Editing a minibinder against ZnuC

The target is the zinc import ATP-binding protein ZnuC, from the Wolbachia of Brugia malayi: MSHESIEKNLNFVKKLNNVNDSVLKIENLALAYDNKKVLDGINISIEKGDIVTILGPNGGGKTSLMKVVAGISKNYTGSVIFADNIKISYMPQNFSISKLMPITVEYFLLNSFSKKLKKNQSVITEVIELVGIGSILKNQVLEISAGQMQLLLLAHCLIAEPDLIILDEPVSAMDINARAKFYDIIGEIAKKRLISILMTSHDLSSIVPCSDYIICINHTIYCQGKPGKIMEDRTLGEIFSSYIAK

The starting binder has 71 residues: MTEEERLLAALERMEREVEALLADPDADQYIAIYLTFQLQDIRKSGDLDEEGREFLEEWVEKAMEWARRNR

In silico complex, binder last:
Amino acid sequence: MSHESIEKNLNFVKKLNNVNDSVLKIENLALAYDNKKVLDGINISIEKGDIVTILGPNGGGKTSLMKVVAGISKNYTGSVIFADNIKISYMPQNFSISKLMPITVEYFLLNSFSKKLKKNQSVITEVIELVGIGSILKNQVLEISAGQMQLLLLAHCLIAEPDLIILDEPVSAMDINARAKFYDIIGEIAKKRLISILMTSHDLSSIVPCSDYIICINHTIYCQGKPGKIMEDRTLGEIFSSYIAK
Amino acid sequence: MTEEERLLAALERMEREVEALLADPDADQYIAIYLTFQLQDIRKSGDLDEEGREFLEEWVEKAMEWARRNR
């Protein structure tokens, strides 16, 4: 193979490395129930390792959007395109494991539906270290704090080895310090494991450090951009203050 | 019925129960969405055995009870 042929092959590899890294692309999504528009003109693109945050009021379409992504709501127009063989984990809001079963943190993490995971527990050990919950493994789930519960649920999502994690209002019940810790952890997860994160929230100030892109939805997208751009827009600041006060 | 057929039938039953939960306007929709993703992952992977089925059925049953308690 000549030197010229070798050079062409290296340039070809360079072109392949510029291939689109999107994990989820939503284009012109519209959804209505009983002729009432719930979502209209929604466009969302999530790249590998990005943290994309959706801000919006209750009733503004966030739950309906999650149902579309889950394949539950199919009466929409537009397109929803996933990366091939994408694996998605979802962490719901307001979920308390302690009311379901009186189990230890360790039992919850080790007791898996998956026969593959039961045979190979190194993933569980890595997740415990990453999320930082080793000290509570022997605790009953009912004994842990709200912040520790959300970390446990995040660990549960990570054990599945997802490409995309959807975090639905993950810190709404946490104090300020616990929220900061949670956001630091998801930032490290996204960077270290190249896991994409789609998060919903109405706490603008705490999501700015961890978000790569912010999308404001109230049935339509009325603002979007990188956090710095969003914070500089005075009209958006007034809108966000209204969401935070509610 | 084979073990595979029993596992698939159980999965299909749980999926139908979650669909009914989604249609219930008084039930917690976030739990219903969560269960939908969980069952989809299991169906796609095929990574379920009889012990896992027993735990999954208990988990789904309890989560649905929680979802229906006017959340």

All structures and outcomes here are computed predictions, not laboratory measurements.

The binder's second helix lies across target Ile72, Tyr90 and Pro92, while its third covers a largely hydrophobic patch including target Phe95, Met101, Phe108 and Phe113. Each trial edits the current lead, initially the starting binder, and is judged against it.

With T36K, is binding tightened or loosened? Greatly loosened, the prediction says. Binder Thr36, in the second helix, rests against target Ile72. A long, charged lysine probably suits that greasy neighbour poorly, though the variant cannot be placed reliably enough to tell. Threonine stays.

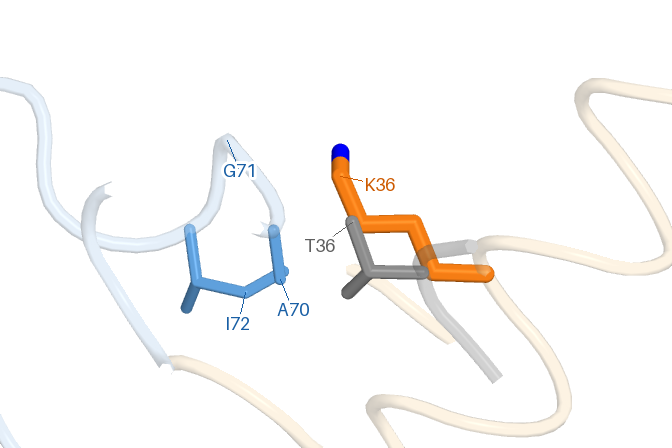
T36K near target Ala70, Gly71 and Ile72, with the old side chain gray, the new one orange and target residues blue. Only one of the repeated predictions is pictured each time, with dashes for its possible hydrogen bonds; the text counts only contacts that most of the models share.

Does Y30I favour or disfavour binding? It strongly disfavours predicted binding. Binder Tyr30, early in the second helix, hydrogen-bonds to target Thr63 and Gln93. Isoleucine's side chain cannot make such bonds, which may explain why no dependable binding position emerges. The edit is dropped.

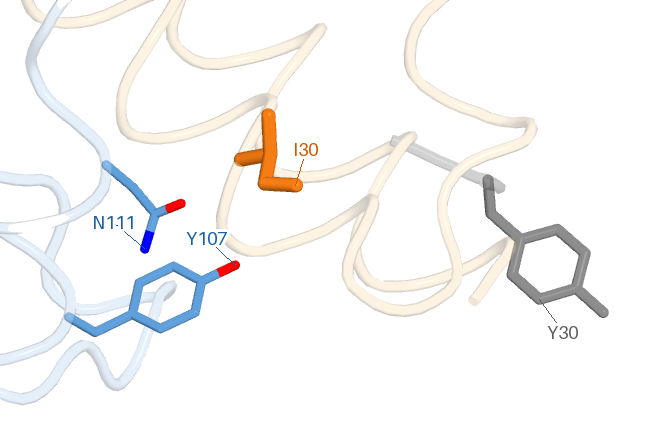
Y30I, with the old binder overlaid on the new pose, near target Tyr107 and Asn111.

How does Y30D rate? Highly beneficial, as modelled. Aspartate gives up target Thr63 but hydrogen-bonds to target Tyr90 and the Gln93 backbone, and touches Pro92. A short polar side chain seems to fit here, despite the like charge of target Asp168 nearby. Binder Trp66 also gains a bond to the target's Asn94 backbone. This becomes the current lead.

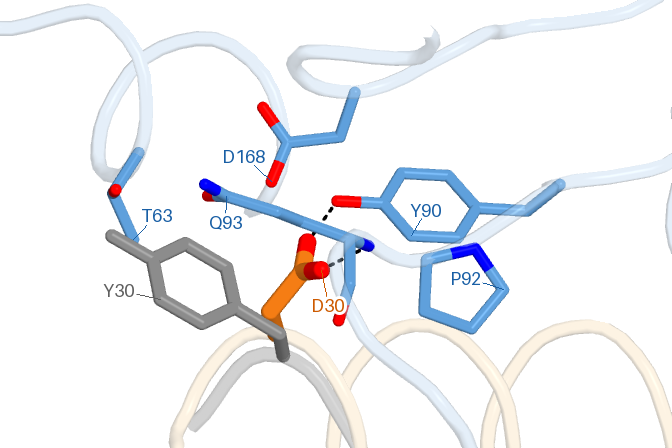
Y30D among target Thr63, Tyr90, Pro92, Gln93 and Asp168.

Would W66L strengthen the binder's grip? No, it weakens the predicted grip. Besides its backbone bond, binder Trp66, in the third helix, lies against target Asn94, Phe95 and Ser96. Leucine loses the bond and only grazes this stretch, probably offering too little in exchange. Tryptophan stays.

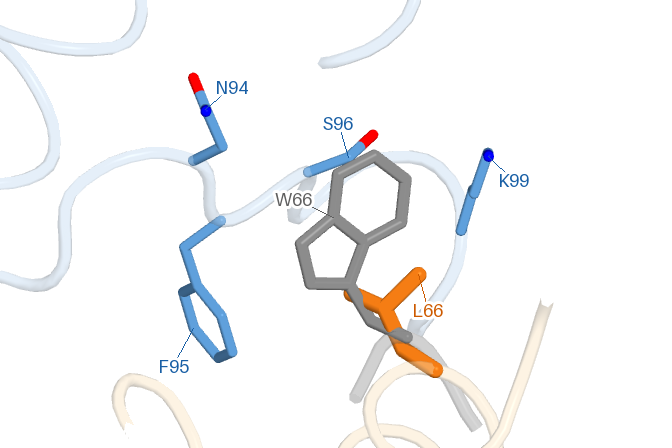
W66L beside target Asn94, Phe95, Ser96 and Lys99.

Does F55V tighten or loosen binding? Seemingly neither, in the prediction. Binder Phe55, in the third helix, touches target Met101, Asn111 and Phe113. The smaller valine retains the latter two, suggesting that the full ring is dispensable. The current lead stands.

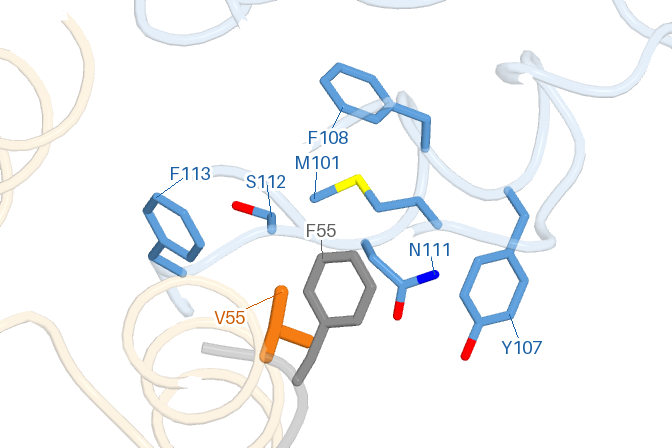
F55V near target Met101, Asn111 and Phe113.

Is binding favoured or disfavoured by W59V+W66Q? Neither, as computed. Binder Trp59, in the third helix, spans target Phe95, Ile97, Met101, Phe108 and Phe113; valine loses the last two. Binder Gln66 hydrogen-bonds to target Ser96 instead of Asn94. New contacts elsewhere may offset the smaller side chains. Neither edit is kept.

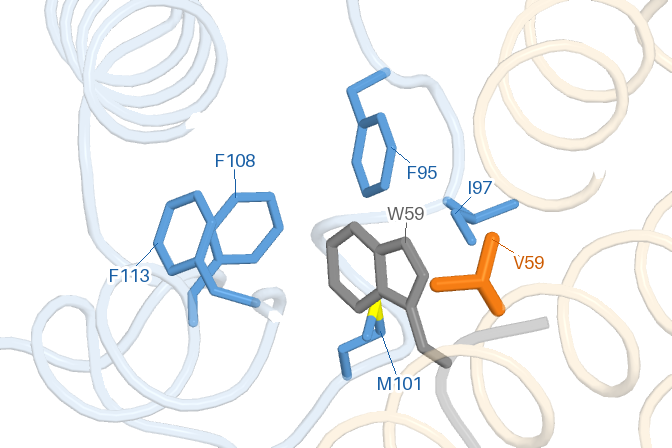
W59V against target Phe95, Ile97, Met101, Phe108 and Phe113.

What is the verdict on W59V+E61M? Most likely neutral for predicted binding. Valine again gives up target Phe108 and Phe113, while binder position 61, on the same helix, makes no lasting target contact as glutamate or methionine. The pair is set aside.

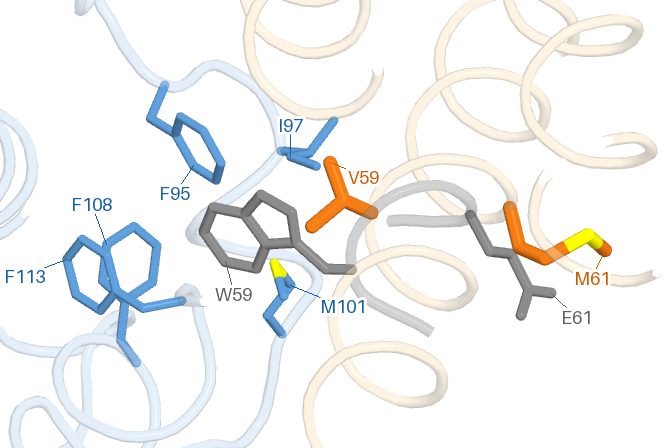
W59V+E61M with target Phe95, Ile97, Met101, Phe108 and Phe113.

Would E17Q+W66Q give a firmer hold? No, modelled binding stays roughly where it was. Binder position 17, in the first helix, has no consistent target partner before or after. Binder Gln66 bonds to the target backbone at Asn94 and Ser96, so hydrogen bonding may let glutamine replace tryptophan where leucine cannot. The current lead is unchanged.

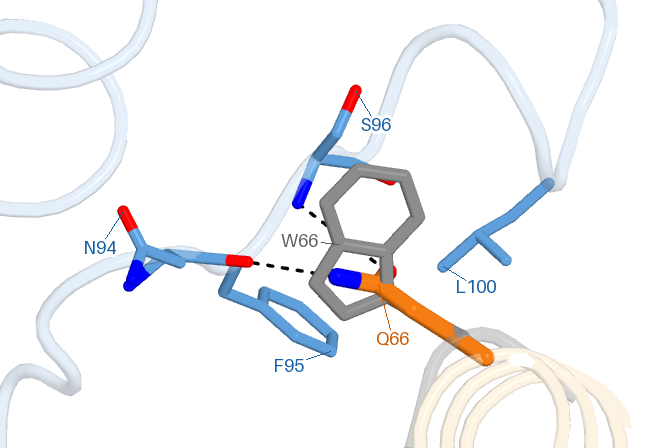
W66Q beside target Asn94, Phe95, Ser96 and Leu100.

With K62R, is binding tighter or looser? Neither, by the look of the prediction. Binder Lys62, in the third helix, leans on target Leu100. Arginine preserves that contact and adds a hydrogen bond to the same residue's backbone, without evident benefit. Lysine stays.

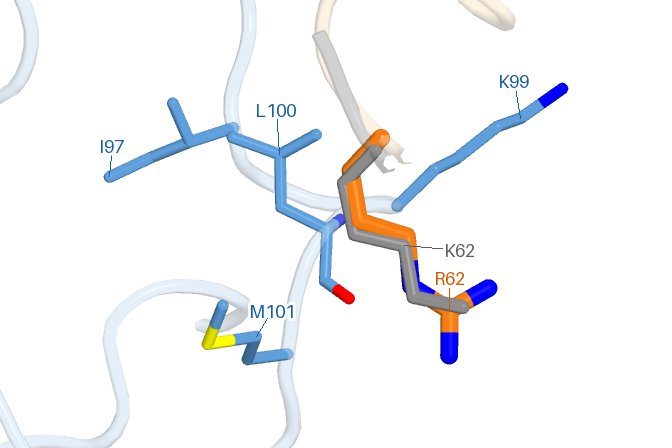
K62R near target Ile97, Lys99, Leu100 and Met101.

Does D30I+Q40I work for or against binding? Heavily against, as predicted. Both second-helix edits remove hydrogen-bonding groups: binder Asp30 bonds to target Tyr90 and Gln93, and binder Gln40 to the target's Ala70 backbone. The variant has no trustworthy placement and is dropped. Isoleucine at 30 fares badly alone too, so the cost of Q40I is unknown.

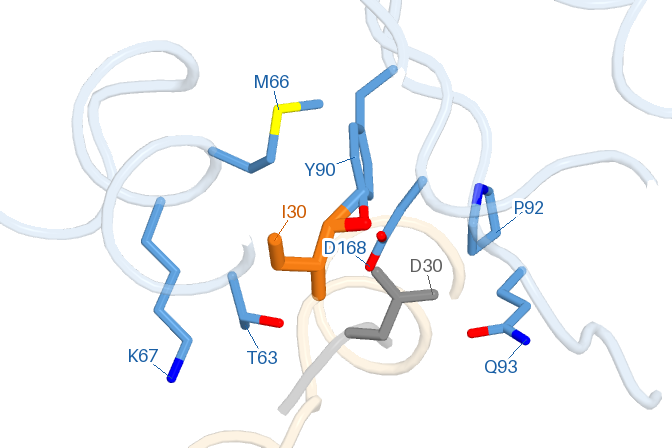
D30I near target Tyr90, Pro92, Gln93 and Asp168.

How should F37W+F55Y be rated? Most likely harmful to computed binding. Binder Phe37, in the second helix, nestles among target Val69, Ala70, Ile88, Tyr90 and Ile166. Tryptophan loses Val69 and Ile166, perhaps because it is too bulky to sit as deeply. Binder Tyr55 trades target Met101 for Tyr107 and Ser112. Neither edit can be blamed alone, and both are dropped.

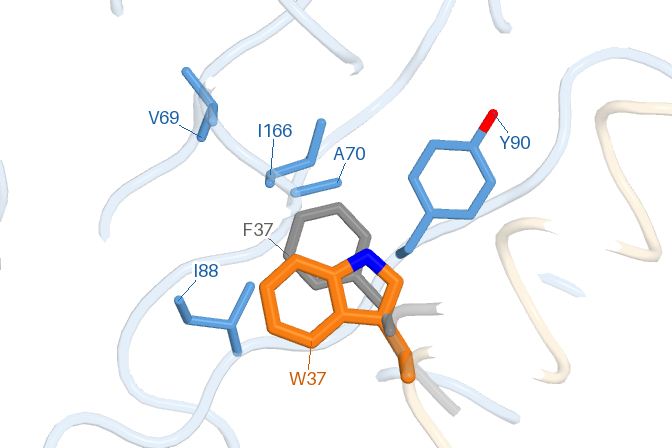
F37W among target Val69, Ala70, Ile88, Tyr90 and Ile166.

Would W59V alone strengthen the grip? No, predicted binding is about the same. Of tryptophan's partners, valine retains only target Ile97 and Met101. New bonds from binder Asp28 to target Ser96 and from binder Gln38 to the target's Ser112 backbone may compensate. The current lead keeps tryptophan.

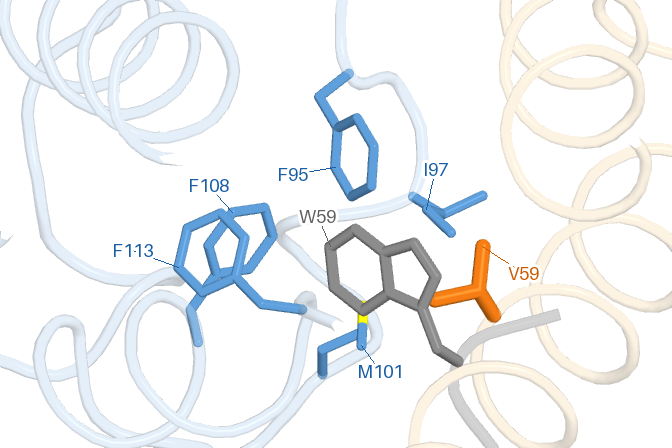
W59V beside target Phe95, Ile97, Met101, Phe108 and Phe113.

Does Y34W+W66Q tighten or loosen binding? It appears to tighten modelled binding slightly. Binder Tyr34, in the second helix, touches target Tyr90, Pro92 and Phe95; the larger tryptophan also reaches Phe108 and Phe113. Binder Gln66 exchanges tryptophan's contacts for a bond to target Ser96. Wider aromatic contact plausibly helps, although Y34W is not tested alone. Both edits enter the current lead.

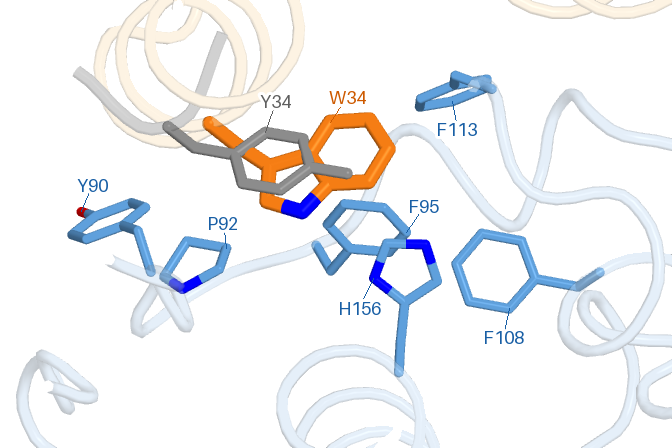
Y34W among target Tyr90, Pro92, Phe95, Phe108 and Phe113.

Does E17Q+R68A favour or disfavour binding? It is predicted to do neither. These binder positions, in the first and third helices, have no persistent contact with the target before or after, which fits the indifference. Neither edit is carried forward.

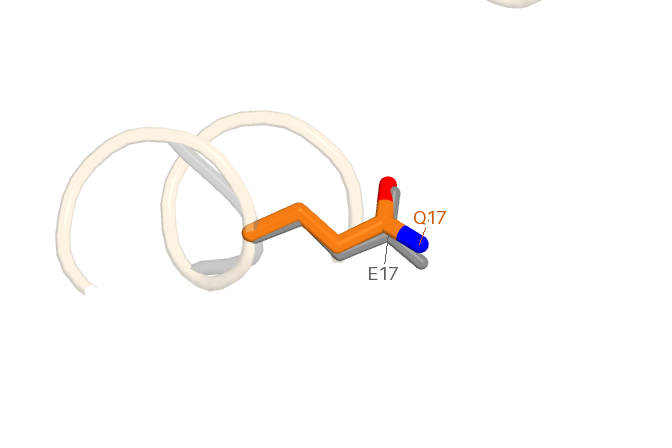
E17Q, with no target residue close enough to draw.

How does W59L+Q66H rate? Most likely neutral, as modelled. Leucine shrinks the broad hydrophobic contact of binder Trp59 to target Met101 alone, and histidine touches target Ser96 without glutamine's hydrogen bond. The contacts do not clearly explain why this costs so little. The current lead stands.

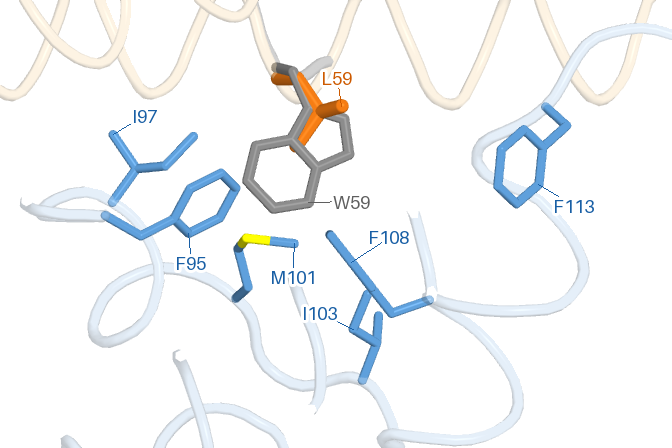
W59L near target Phe95, Ile97, Met101 and Phe108.

Would I33S+G52L strengthen the grip? Yes, it strengthens predicted binding. In the second helix, serine keeps isoleucine's contact with target Tyr90 but loses Lys67 and Ile72. In the third, binder Gly52 scarcely reaches the target, whereas leucine settles against target Ser112, Phe113 and Ser114. Filling that space may help, and leucine generally suits helices better than glycine, but the edits' contributions cannot be separated. Both join the current lead.

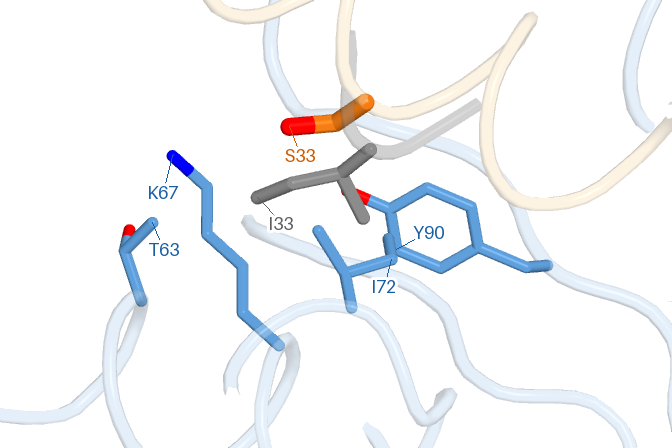
I33S beside target Thr63, Lys67, Ile72 and Tyr90.

With L52Q+E58D, is binding tightened or loosened? Seemingly neither, as computed. Glutamine covers the same target loop as leucine and adds a bond to its Ser112 backbone. Binder position 58, also in the third helix, only skims the area around target Met101 with either acid. Neither edit is kept.

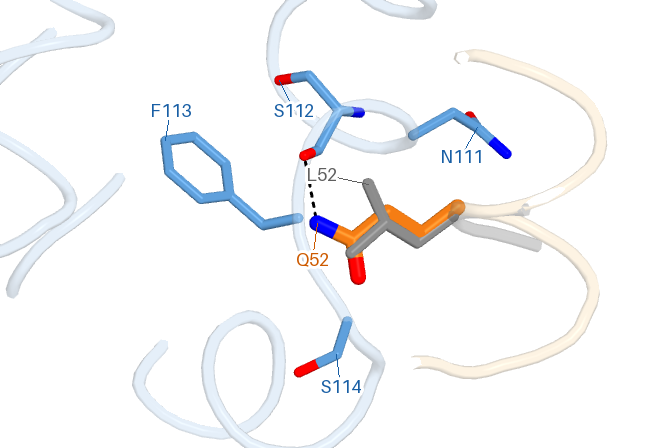
L52Q against target Asn111, Ser112, Phe113 and Ser114.

The best design overall carries Y30D+I33S+Y34W+G52L+W66Q and is predicted to bind far better than the start, with a confidently modelled interface: MTEEERLLAALERMEREVEALLADPDADQDIASWLTFQLQDIRKSGDLDEELREFLEEWVEKAMEQARRNR

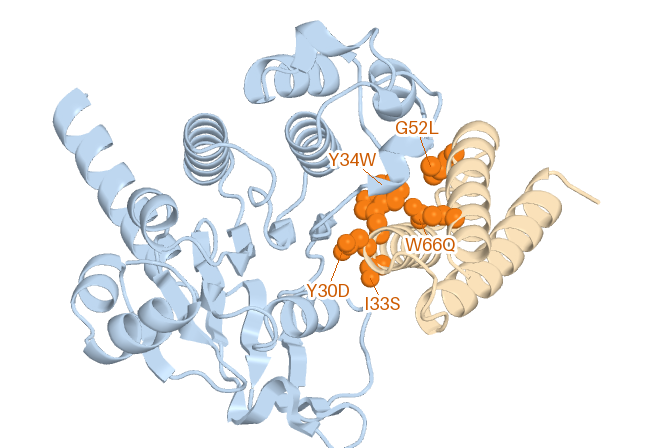
The whole final complex, with the target pale blue, the binder pale orange and side chains that differ from the start as orange spheres.

The predictions favour a hydrophobic core with polar edges. On the binder's second helix, Phe37 sits against target Ala70, Ile88 and Tyr90, and Trp34 spans target Pro92, Phe95 and Phe108. On the third, Phe55 and Trp59 cover the patch around target Phe108, though either tolerates a smaller hydrophobic residue. Binder position 52 seems to want a side chain that reaches the target's Phe113 loop, with leucine and glutamine doing similarly well.

At the edges, the clearest preference is aspartate at binder position 30, near the target backbone at Gln93 and Asn94. The binder accommodates serine at 33 alongside Leu52, and does well with hydrogen-bonding tryptophan or glutamine at 66. The predictions argue against isoleucine at 30, lysine at 36, leucine at 66 and the pair F37W+F55Y.